The target is a MoaD family protein from Archaeoglobi: MPKVKLFANFREIAGCKELEVSASKLSEIVEKLCRMYPEMKPLFEKEGYAHFAVNGKLVFDDVELKEDDVVAIFPPVSGG

The starting nanobody, numbered sequentially, is: QVQLVESGGGLVQAGGSLRLSCAASGFTISKALAWWYRQAPGKEREWVAAIKVGDGRTWYADSVKGRFTISRDNAKNTVYLQMNSLKPEDTAVYYCNVVDADDVTEENFYWGQGTQVTVSA

A model of the two together, with the target as the first chain:
């Protein structure tokens, strides 16, 4: 199963830094996270807020996922 | 030590143009994910534009498409934001942010201090 690494307020909502999610596409990850954690839905719906990386590479399109893929989900990170 | 320095902000009349620069030191941008975001007083931070420096792919928020262009100069280790047809609504502090595209972890996100852009009517 793809491993999902959560950052910032995604991590705070889930109460964990990472979890495994069964999915074959990035969009399926988002759908499943919203079912498990309804508070994430507004964050994913806010234009330009949630950013995604797959195996350390930024993506903006829906992409296919392999079982050993790592998905990072992060907001625009606050400057200090 | 990694540092990002934004510059190029200022006061400009509506319809005008500015070019922002984000110069990096201690970090090689050629492998970076880089983006600009902005924050106006009393508002949440808003993502503006992103570039995957290695292959040159770019993405833009709908509010700036057709007006703003993100780019880079690997030799100068610098990311740019060309802002054309500026509107008063573009008034904000603009921040540059980078991460190593091959190692997206909390410790590898880096920021500048921001540069103020003010667009007068």
């Amino acid at each position: 199963m793809p491993k999902v690494k959560l950052f910032a307020n995604f991590r705070e909502i889930a109460g964990c830094k990472e979890l495994e999610v069964s999915a074959s596409k990035l969009s399926e990850i988002v759908e499943k996270l919203c079912r498990m954690y309804p508070e994430m839905k507004p964050l994913f719906e806010k234009e330009g807020y949630a950013h995604f990386a797959v195996n350390g590479k930024l993506v903006f399109d829906d992409v296919e996922l392999k079982e050993d893929d790592v998905v990072a989900i992060f907001p625009p990170v606050s400057g200090g | 030590q990694v540092q990002l320095v934004e510059s190029g902000g200022g006061l400009v009349q509506a319809g005008g143009s500015l070019r922002l620069s984000c110069a990096a030191s201690g970090f090689t941008i050629s492998k970076a994910l880089a983006w600009w975001y902005r924050q106006a007083p009393g508002k949440e931070r808003e993502w503006v534009a992103a570039i995957k420096v290695g292959d040159g792919r770019t993405w833009y928020a709908d509010s700036v498409k057709g007006r703003f262009t993100i780019s880079r100069d690997n030799a100068k280790n610098t990311v740019y934001l060309q802002m054309n047809s500026l509107k008063p609504e573009d008034t904000a502090v603009y921040y540059c942010n980078v991460v190593d595209a091959d190692d997206v972890t909390e410790e590898n996100f880096y920021w500048g201090q921001g540069t103020q852009v003010t667009v007068s009517a």

All structures and binding effects here are computed, not measured, and could be mistaken.

The first candidate makes Asp100Glu and Phe109Leu in CDR3 of the starting binder, which has no reliable pose to read contacts from. Following these substitutions, the predicted complex is less stable. It remains unplaced, leaving the loss unexplained.

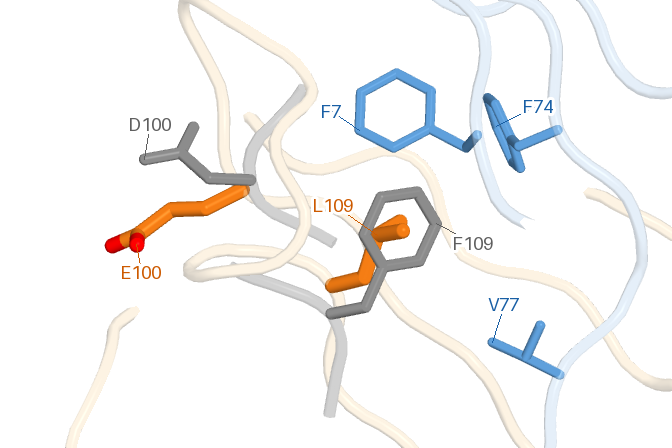
Phe109Leu and Asp100Glu with target Phe7, Phe74 and Val77 (old side chains gray, new orange, target blue). Dashes in these pictures mark polar contacts in a single prediction; the text counts only contacts that most of the models share.

Trp59Ile (CDR2) and Glu106Val (CDR3) also replace residues without known partners. With them, the binder is expected to bind less tightly. No trustworthy pose emerges.

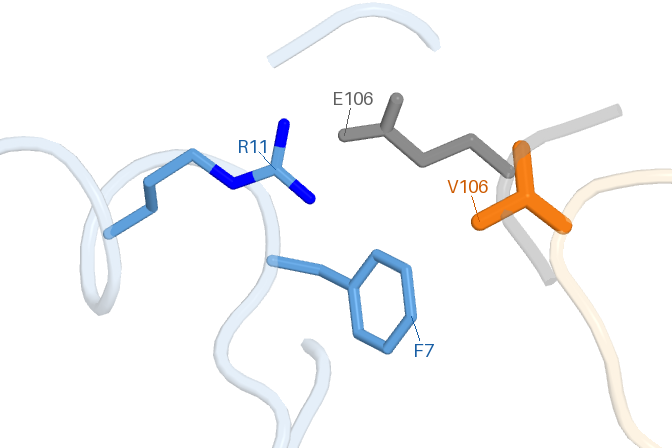
Glu106Val with target Phe7 and Arg11.

Leu33Ala (CDR1), Ala50Tyr (CDR2), Asp102Gln and Thr105Met (CDR3) span all three loops. Relative to the parent sequence, they are likely detrimental to binding. There are still no dependable contacts to interpret.

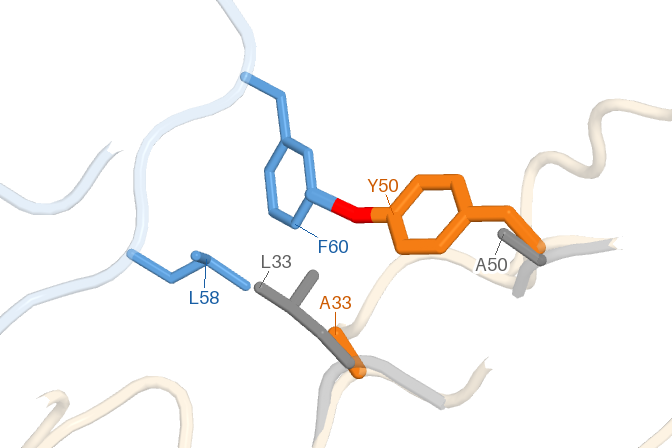
Leu33Ala and Ala50Tyr with target Leu58 and Phe60, the old binder overlaid on the new pose.

Asp102Ser and Thr105Val remove a charge and add a hydrophobic group in CDR3. The predicted result is a loss in binding, again with no settled pose to explain it.

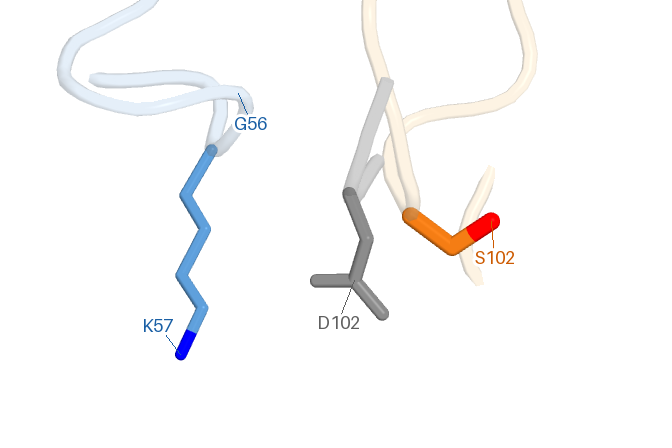
Asp102Ser with target Gly56 and Lys57.

Trp35Gln (CDR1) and Glu106Gln put amides at two positions with no established contacts. Following them, the modelled complex is more stable, and this becomes the parent sequence. A credible pose appears: Gln35 hydrogen-bonds to target His51, while Gln106 rests against target Phe7 and Val77. A slimmer, polar residue may suit the histidine better than tryptophan, though the two substitutions cannot be separated.

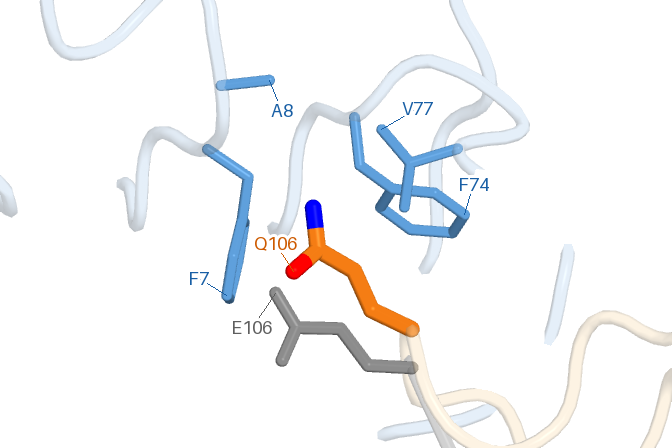
Glu106Gln with target Phe7, Phe74 and Val77, the old binder overlaid on the new pose.

Next come Val99Leu, Asp103Ala, Val104Ile and Phe109Met in CDR3. Val99 and Asp103 graze target Leu58 and Gly56, respectively. Val104 shares a backbone hydrogen bond with target Gly56 and contacts Leu58 and Phe74, while Phe109 covers target His51, Phe74 and Pro76. This candidate is expected to bind much less tightly. The pose becomes uncertain, perhaps because both hydrophobic anchors change shape together.

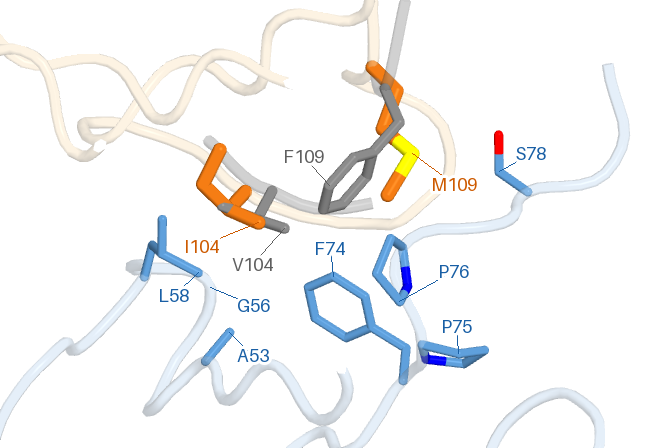
Phe109Met and Val104Ile with target Leu58, Phe74 and Pro76.

Leu33Trp and Ala101Arg enlarge two neighbors of target Leu58. Leu33 also touches target Phe60, and CDR3's Ala101 hydrogen-bonds to Leu58, backbone to backbone. The pair is likely very detrimental to binding. No reliable pose survives; the added bulk may keep the backbones apart.

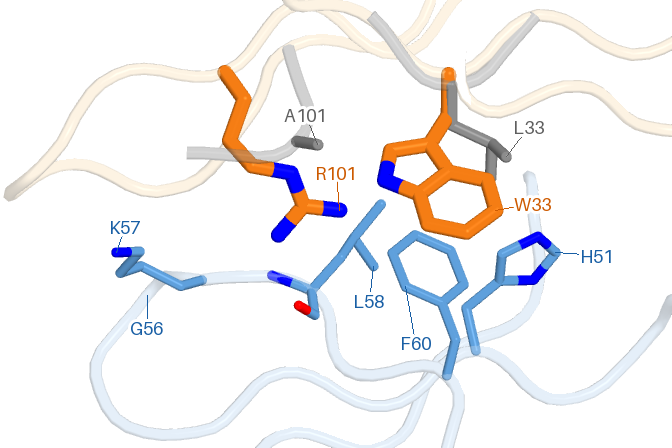
Leu33Trp and Ala101Arg with target Leu58 and Phe60, the variant overlaid on the parent's pose.

Arg57His and Trp59Ile alter CDR2, where Arg57 forms a salt bridge with target Asp61 and Trp59 lies against target Phe60. The computed result is weaker binding than the parent sequence. Placement is uncertain, but histidine, shorter and mostly neutral, plausibly gives up the bridge, and isoleucine offers less surface.

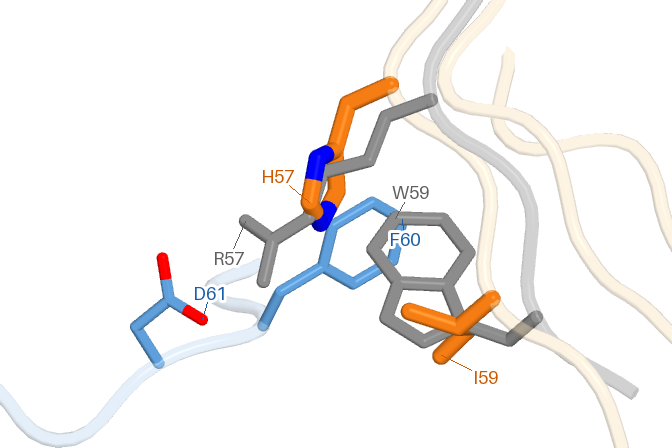
Arg57His and Trp59Ile with target Phe60 and Asp61.

Arg57Lys, Asn97Ile, Asp102Asn and Phe109Leu involve that same bridge, Asn97's light contact with target Pro76, Asp102's with target Gly56 and Lys57, and the ring over target Phe74. Following them, the predicted complex is far less stable. It has no dependable pose; losing the ring or the acid near Lys57 could contribute.

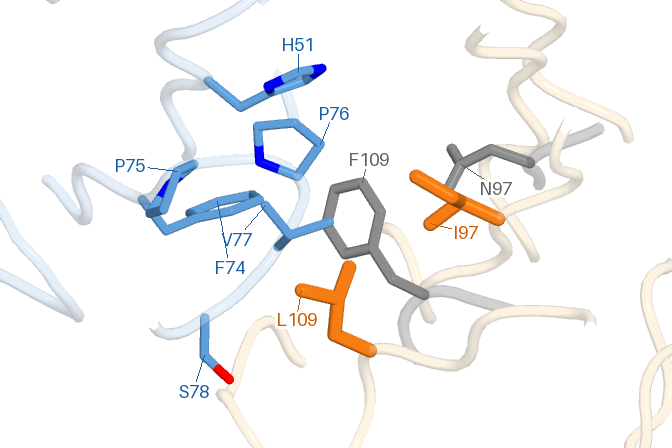
Phe109Leu and Asn97Ile with target His51, Phe74 and Pro76.

Val99Leu, Asp103Ser, Val104Leu and Gln106Pro change the CDR3 residues facing target Gly56, Leu58, Phe74, Phe7 and Val77. With these, the binder is expected to bind less tightly. Its position becomes unclear, possibly because proline constrains the loop or leucine fits Val104's spot poorly.

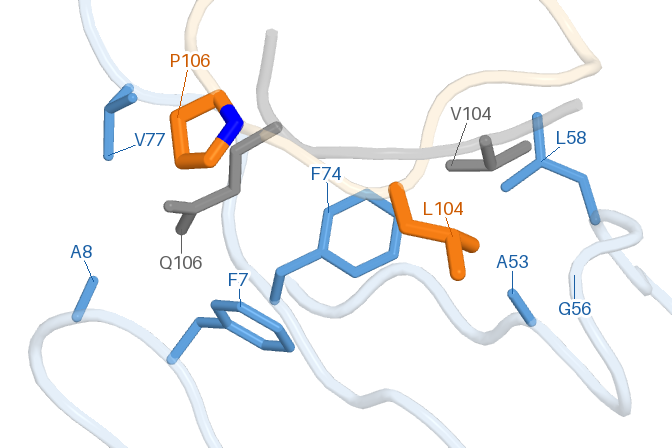
Val104Leu and Gln106Pro with target Phe7, Leu58 and Phe74.

Gln35Asp, Arg57Asn, Asp102Thr and Val104Trp replace the binder's partners for target His51, Asp61, Lys57 and Phe74, respectively. They are likely strongly detrimental relative to the parent sequence. No convincing pose remains. Asparagine cannot form a salt bridge, and tryptophan is probably too large for the valine's site.

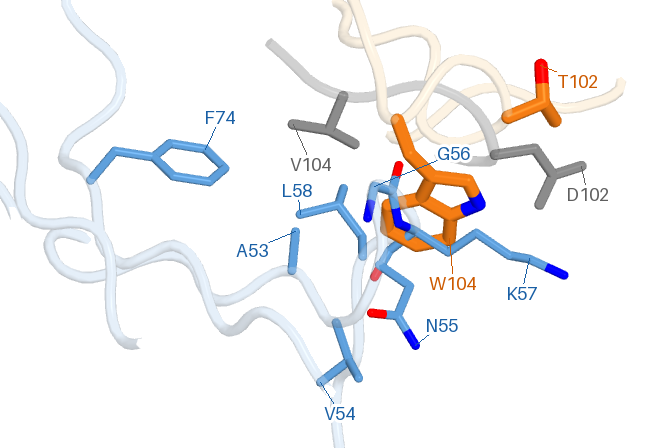
Val104Trp and Asp102Thr with target Gly56, Lys57, Leu58 and Phe74, the variant overlaid on the parent's pose.

Asp102Glu, Val104Ile, Gln106Glu and Phe109Met revisit CDR3's contacts with target Gly56, Lys57, Leu58, Phe74 and Phe7. The predicted result is a loss in binding. The pose holds, with Ile104 reaching target Ala53 and Met109 reaching Val77, but Glu106 leaves Phe7. The backbone hydrogen bonds to target Gly56 and Leu58 both disappear, suggesting that extra side-chain contact does not repay a displaced loop.

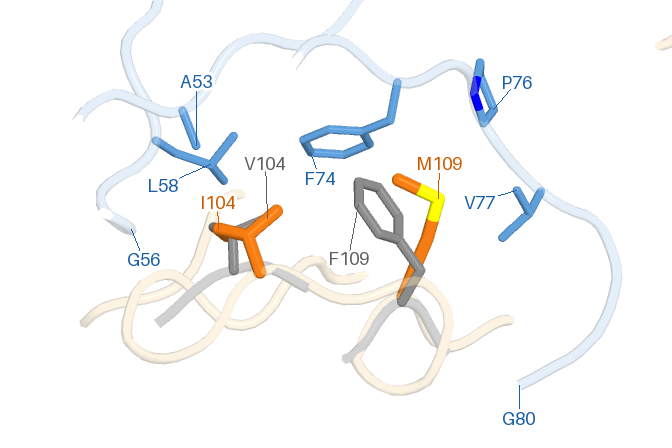
Phe109Met and Val104Ile with target Ala53, Gly56, Leu58 and Val77.

Asp102Glu and Gln106Glu return alongside Lys31Arg and Phe109Trp. CDR1's Lys31 has no steady partner, while Phe109 covers target His51, Phe74 and Pro76. Following these substitutions, the modelled complex is much more stable, giving a new parent sequence. Trp109 sits on target His51 and Phe74, Glu106 touches Phe7, and Val104 keeps its backbone bond while settling against Gly56. Arg31 stays free. Since the previous candidate shares both glutamates, the larger ring and retained valine are plausible reasons for the difference.

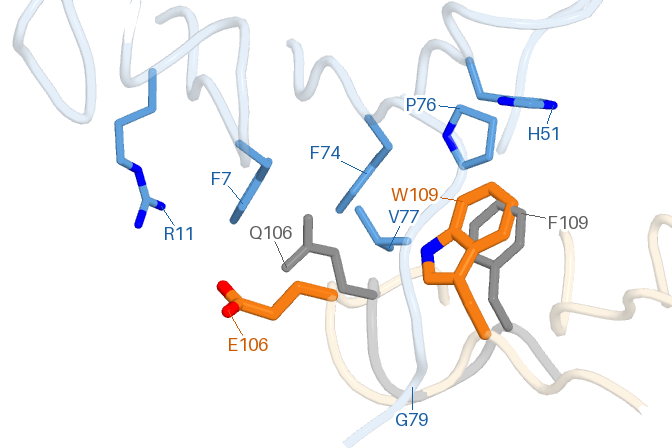
Phe109Trp and Gln106Glu with target Phe7, His51 and Phe74.

Ala101Pro, Asp103Glu, Val104Ile and Glu107Trp all fall in CDR3. Ala101 makes a backbone hydrogen bond to target Leu58, Asp103 and Val104 do so to Gly56, and Glu107 has no regular contact. This binder is expected to bind far less tightly. Its pose is unresolved; proline, which has no backbone NH, may disrupt the pairing.

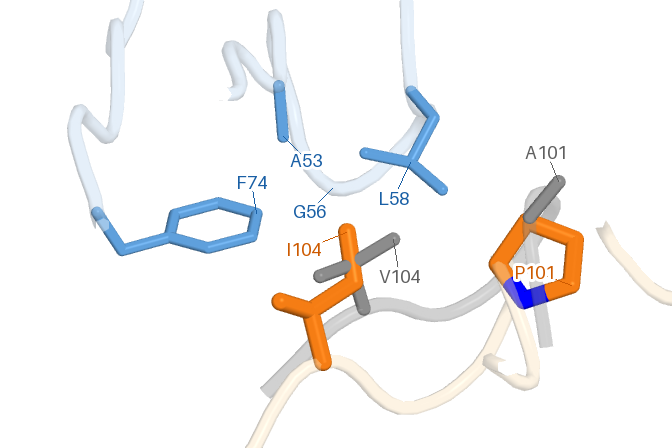
Val104Ile and Ala101Pro with target Gly56, Leu58 and Phe74.

Leu33Tyr and Asp103Tyr replace the leucine against target Leu58 and Phe60 and the aspartate backbone-bonded to target Gly56. They are likely very detrimental to binding. Tyr33 keeps those neighbors and hydrogen-bonds to the Leu58 backbone, while Tyr103 only leans on Gly56. However, binder Ala101 loses its bond and contact with Leu58, and binder Lys52 leaves Phe60. The tyrosine may be competing with CDR3 for Leu58.

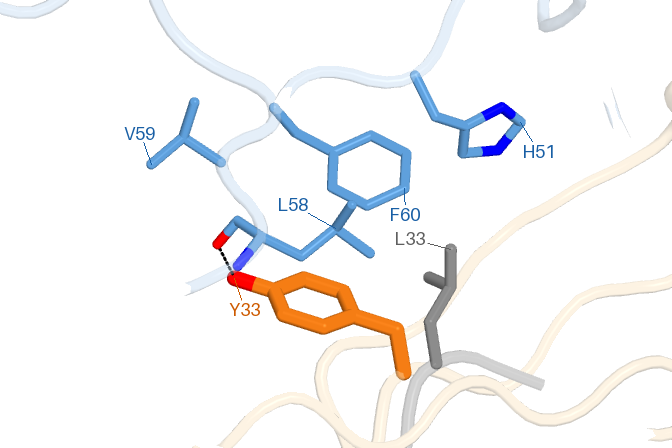
Leu33Tyr with target His51, Leu58 and Phe60.

Gln35Trp, Val99Ile, Ala101Val and Trp109Met alter the hydrogen bond to target His51, two contacts with Leu58, and the ring on His51 and Phe74. The computed result is a large loss in binding. The pose is indeterminate, as in every earlier Trp35 design, although the other substitutions could share the blame.

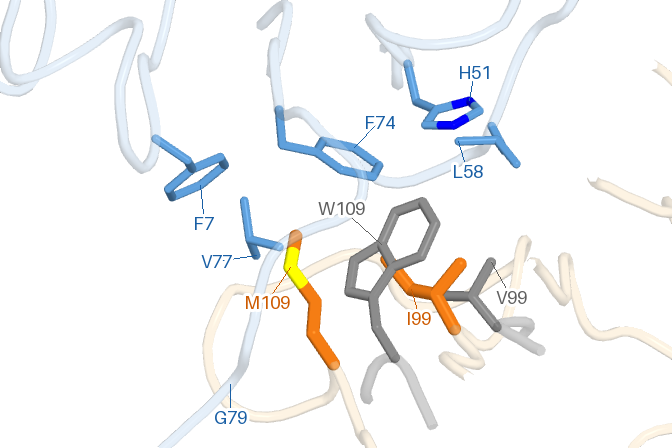
Trp109Met and Val99Ile with target His51, Leu58 and Phe74.

Leu33Tyr and Asp103Tyr are now combined with Lys52Leu and Val99Ile. In the parent sequence, CDR2's Lys52 contacts target Phe60 and Val99 skims target Leu58. Following all four, the predicted complex is more stable, and they are carried forward. Tyr33 spans target His51, Leu58 and Phe60, Leu52 meets Phe60, and Ile99 and Tyr103 brush His51 and Gly56, respectively. Binder Ala101 keeps its backbone bond, and Glu102 lies along target Lys57. The tyrosines alone fared badly, so Leu52, Ile99 or both apparently let them fit without displacing CDR3.

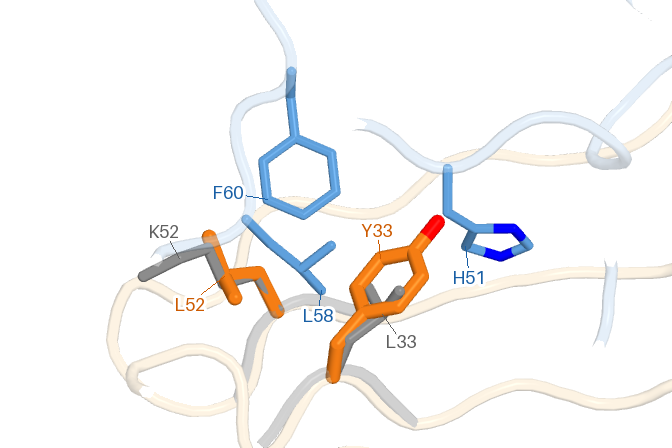
Leu33Tyr and Lys52Leu with target His51, Leu58 and Phe60.

Ala32Ser, Tyr33Leu, Glu102Asp and Trp109Phe come next. Ala32 has no steady contact, Tyr33 and Trp109 both touch target His51, and Glu102 forms a salt bridge with target Lys57. With these substitutions, the binder is expected to bind much less tightly. Ser32 remains free, Leu33 and Phe109 both miss His51, Phe109 also loses target Pro76, and Asp102 only grazes Lys57 and Gly56. The smaller side chains probably lack the reach.

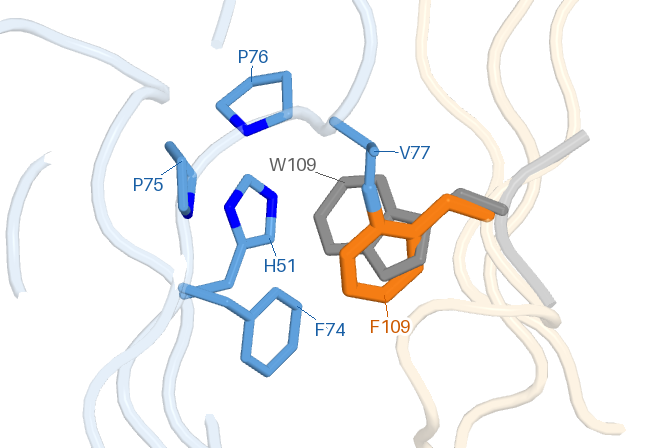
Trp109Phe with target His51, Phe74, Pro76 and Val77.

The best design is therefore the one adding Leu33Tyr, Lys52Leu, Val99Ile and Asp103Tyr, with a confidently modelled interface and far better predicted binding than the start: QVQLVESGGGLVQAGGSLRLSCAASGFTISRAYAQWYRQAPGKEREWVAAILVGDGRTWYADSVKGRFTISRDNAKNTVYLQMNSLKPEDTAVYYCNVIDAEYVTEENWYWGQGTQVTVSA

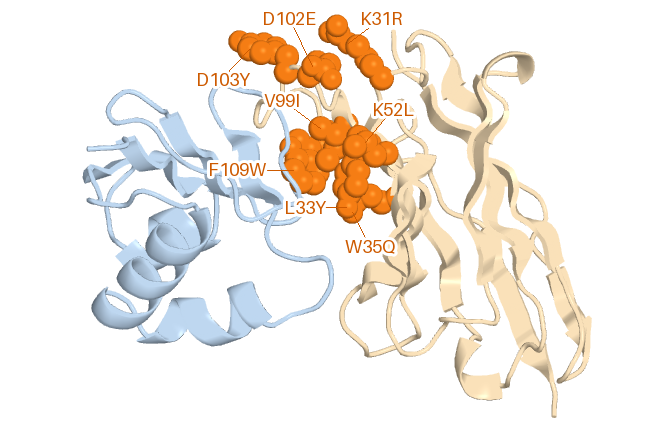
The final complex, with the target pale blue, the binder pale orange and side chains differing from the start as orange spheres.

For this target, the predictions favor a CDR3 whose backbone pairs with target Gly56 and Leu58, with small Ala101 and compact Val104. They also favor broad aromatic cover: binder Trp109 over target His51, Phe74, Pro76 and Val77, and Tyr33 over target His51, Leu58 and Phe60, provided it comes with Leu52 and Ile99. Binder Leu52 and Trp59 supply hydrophobic contact to target Phe60.

The preferred polar partners are binder Gln35 for target His51, Arg57 for target Asp61, and the long acid Glu102 for target Lys57. The unvaried framework contributes too, with Tyr37 and Trp111 against target Pro76 and Glu44 bridging to target Lys46.

Most substitutions come in groups, so individual credit is tentative. Still, the predictions argue against tryptophan at 35, bulk or proline at 101, enlarging Val104, shrinking Trp109, and any new contact that costs the backbone pairing.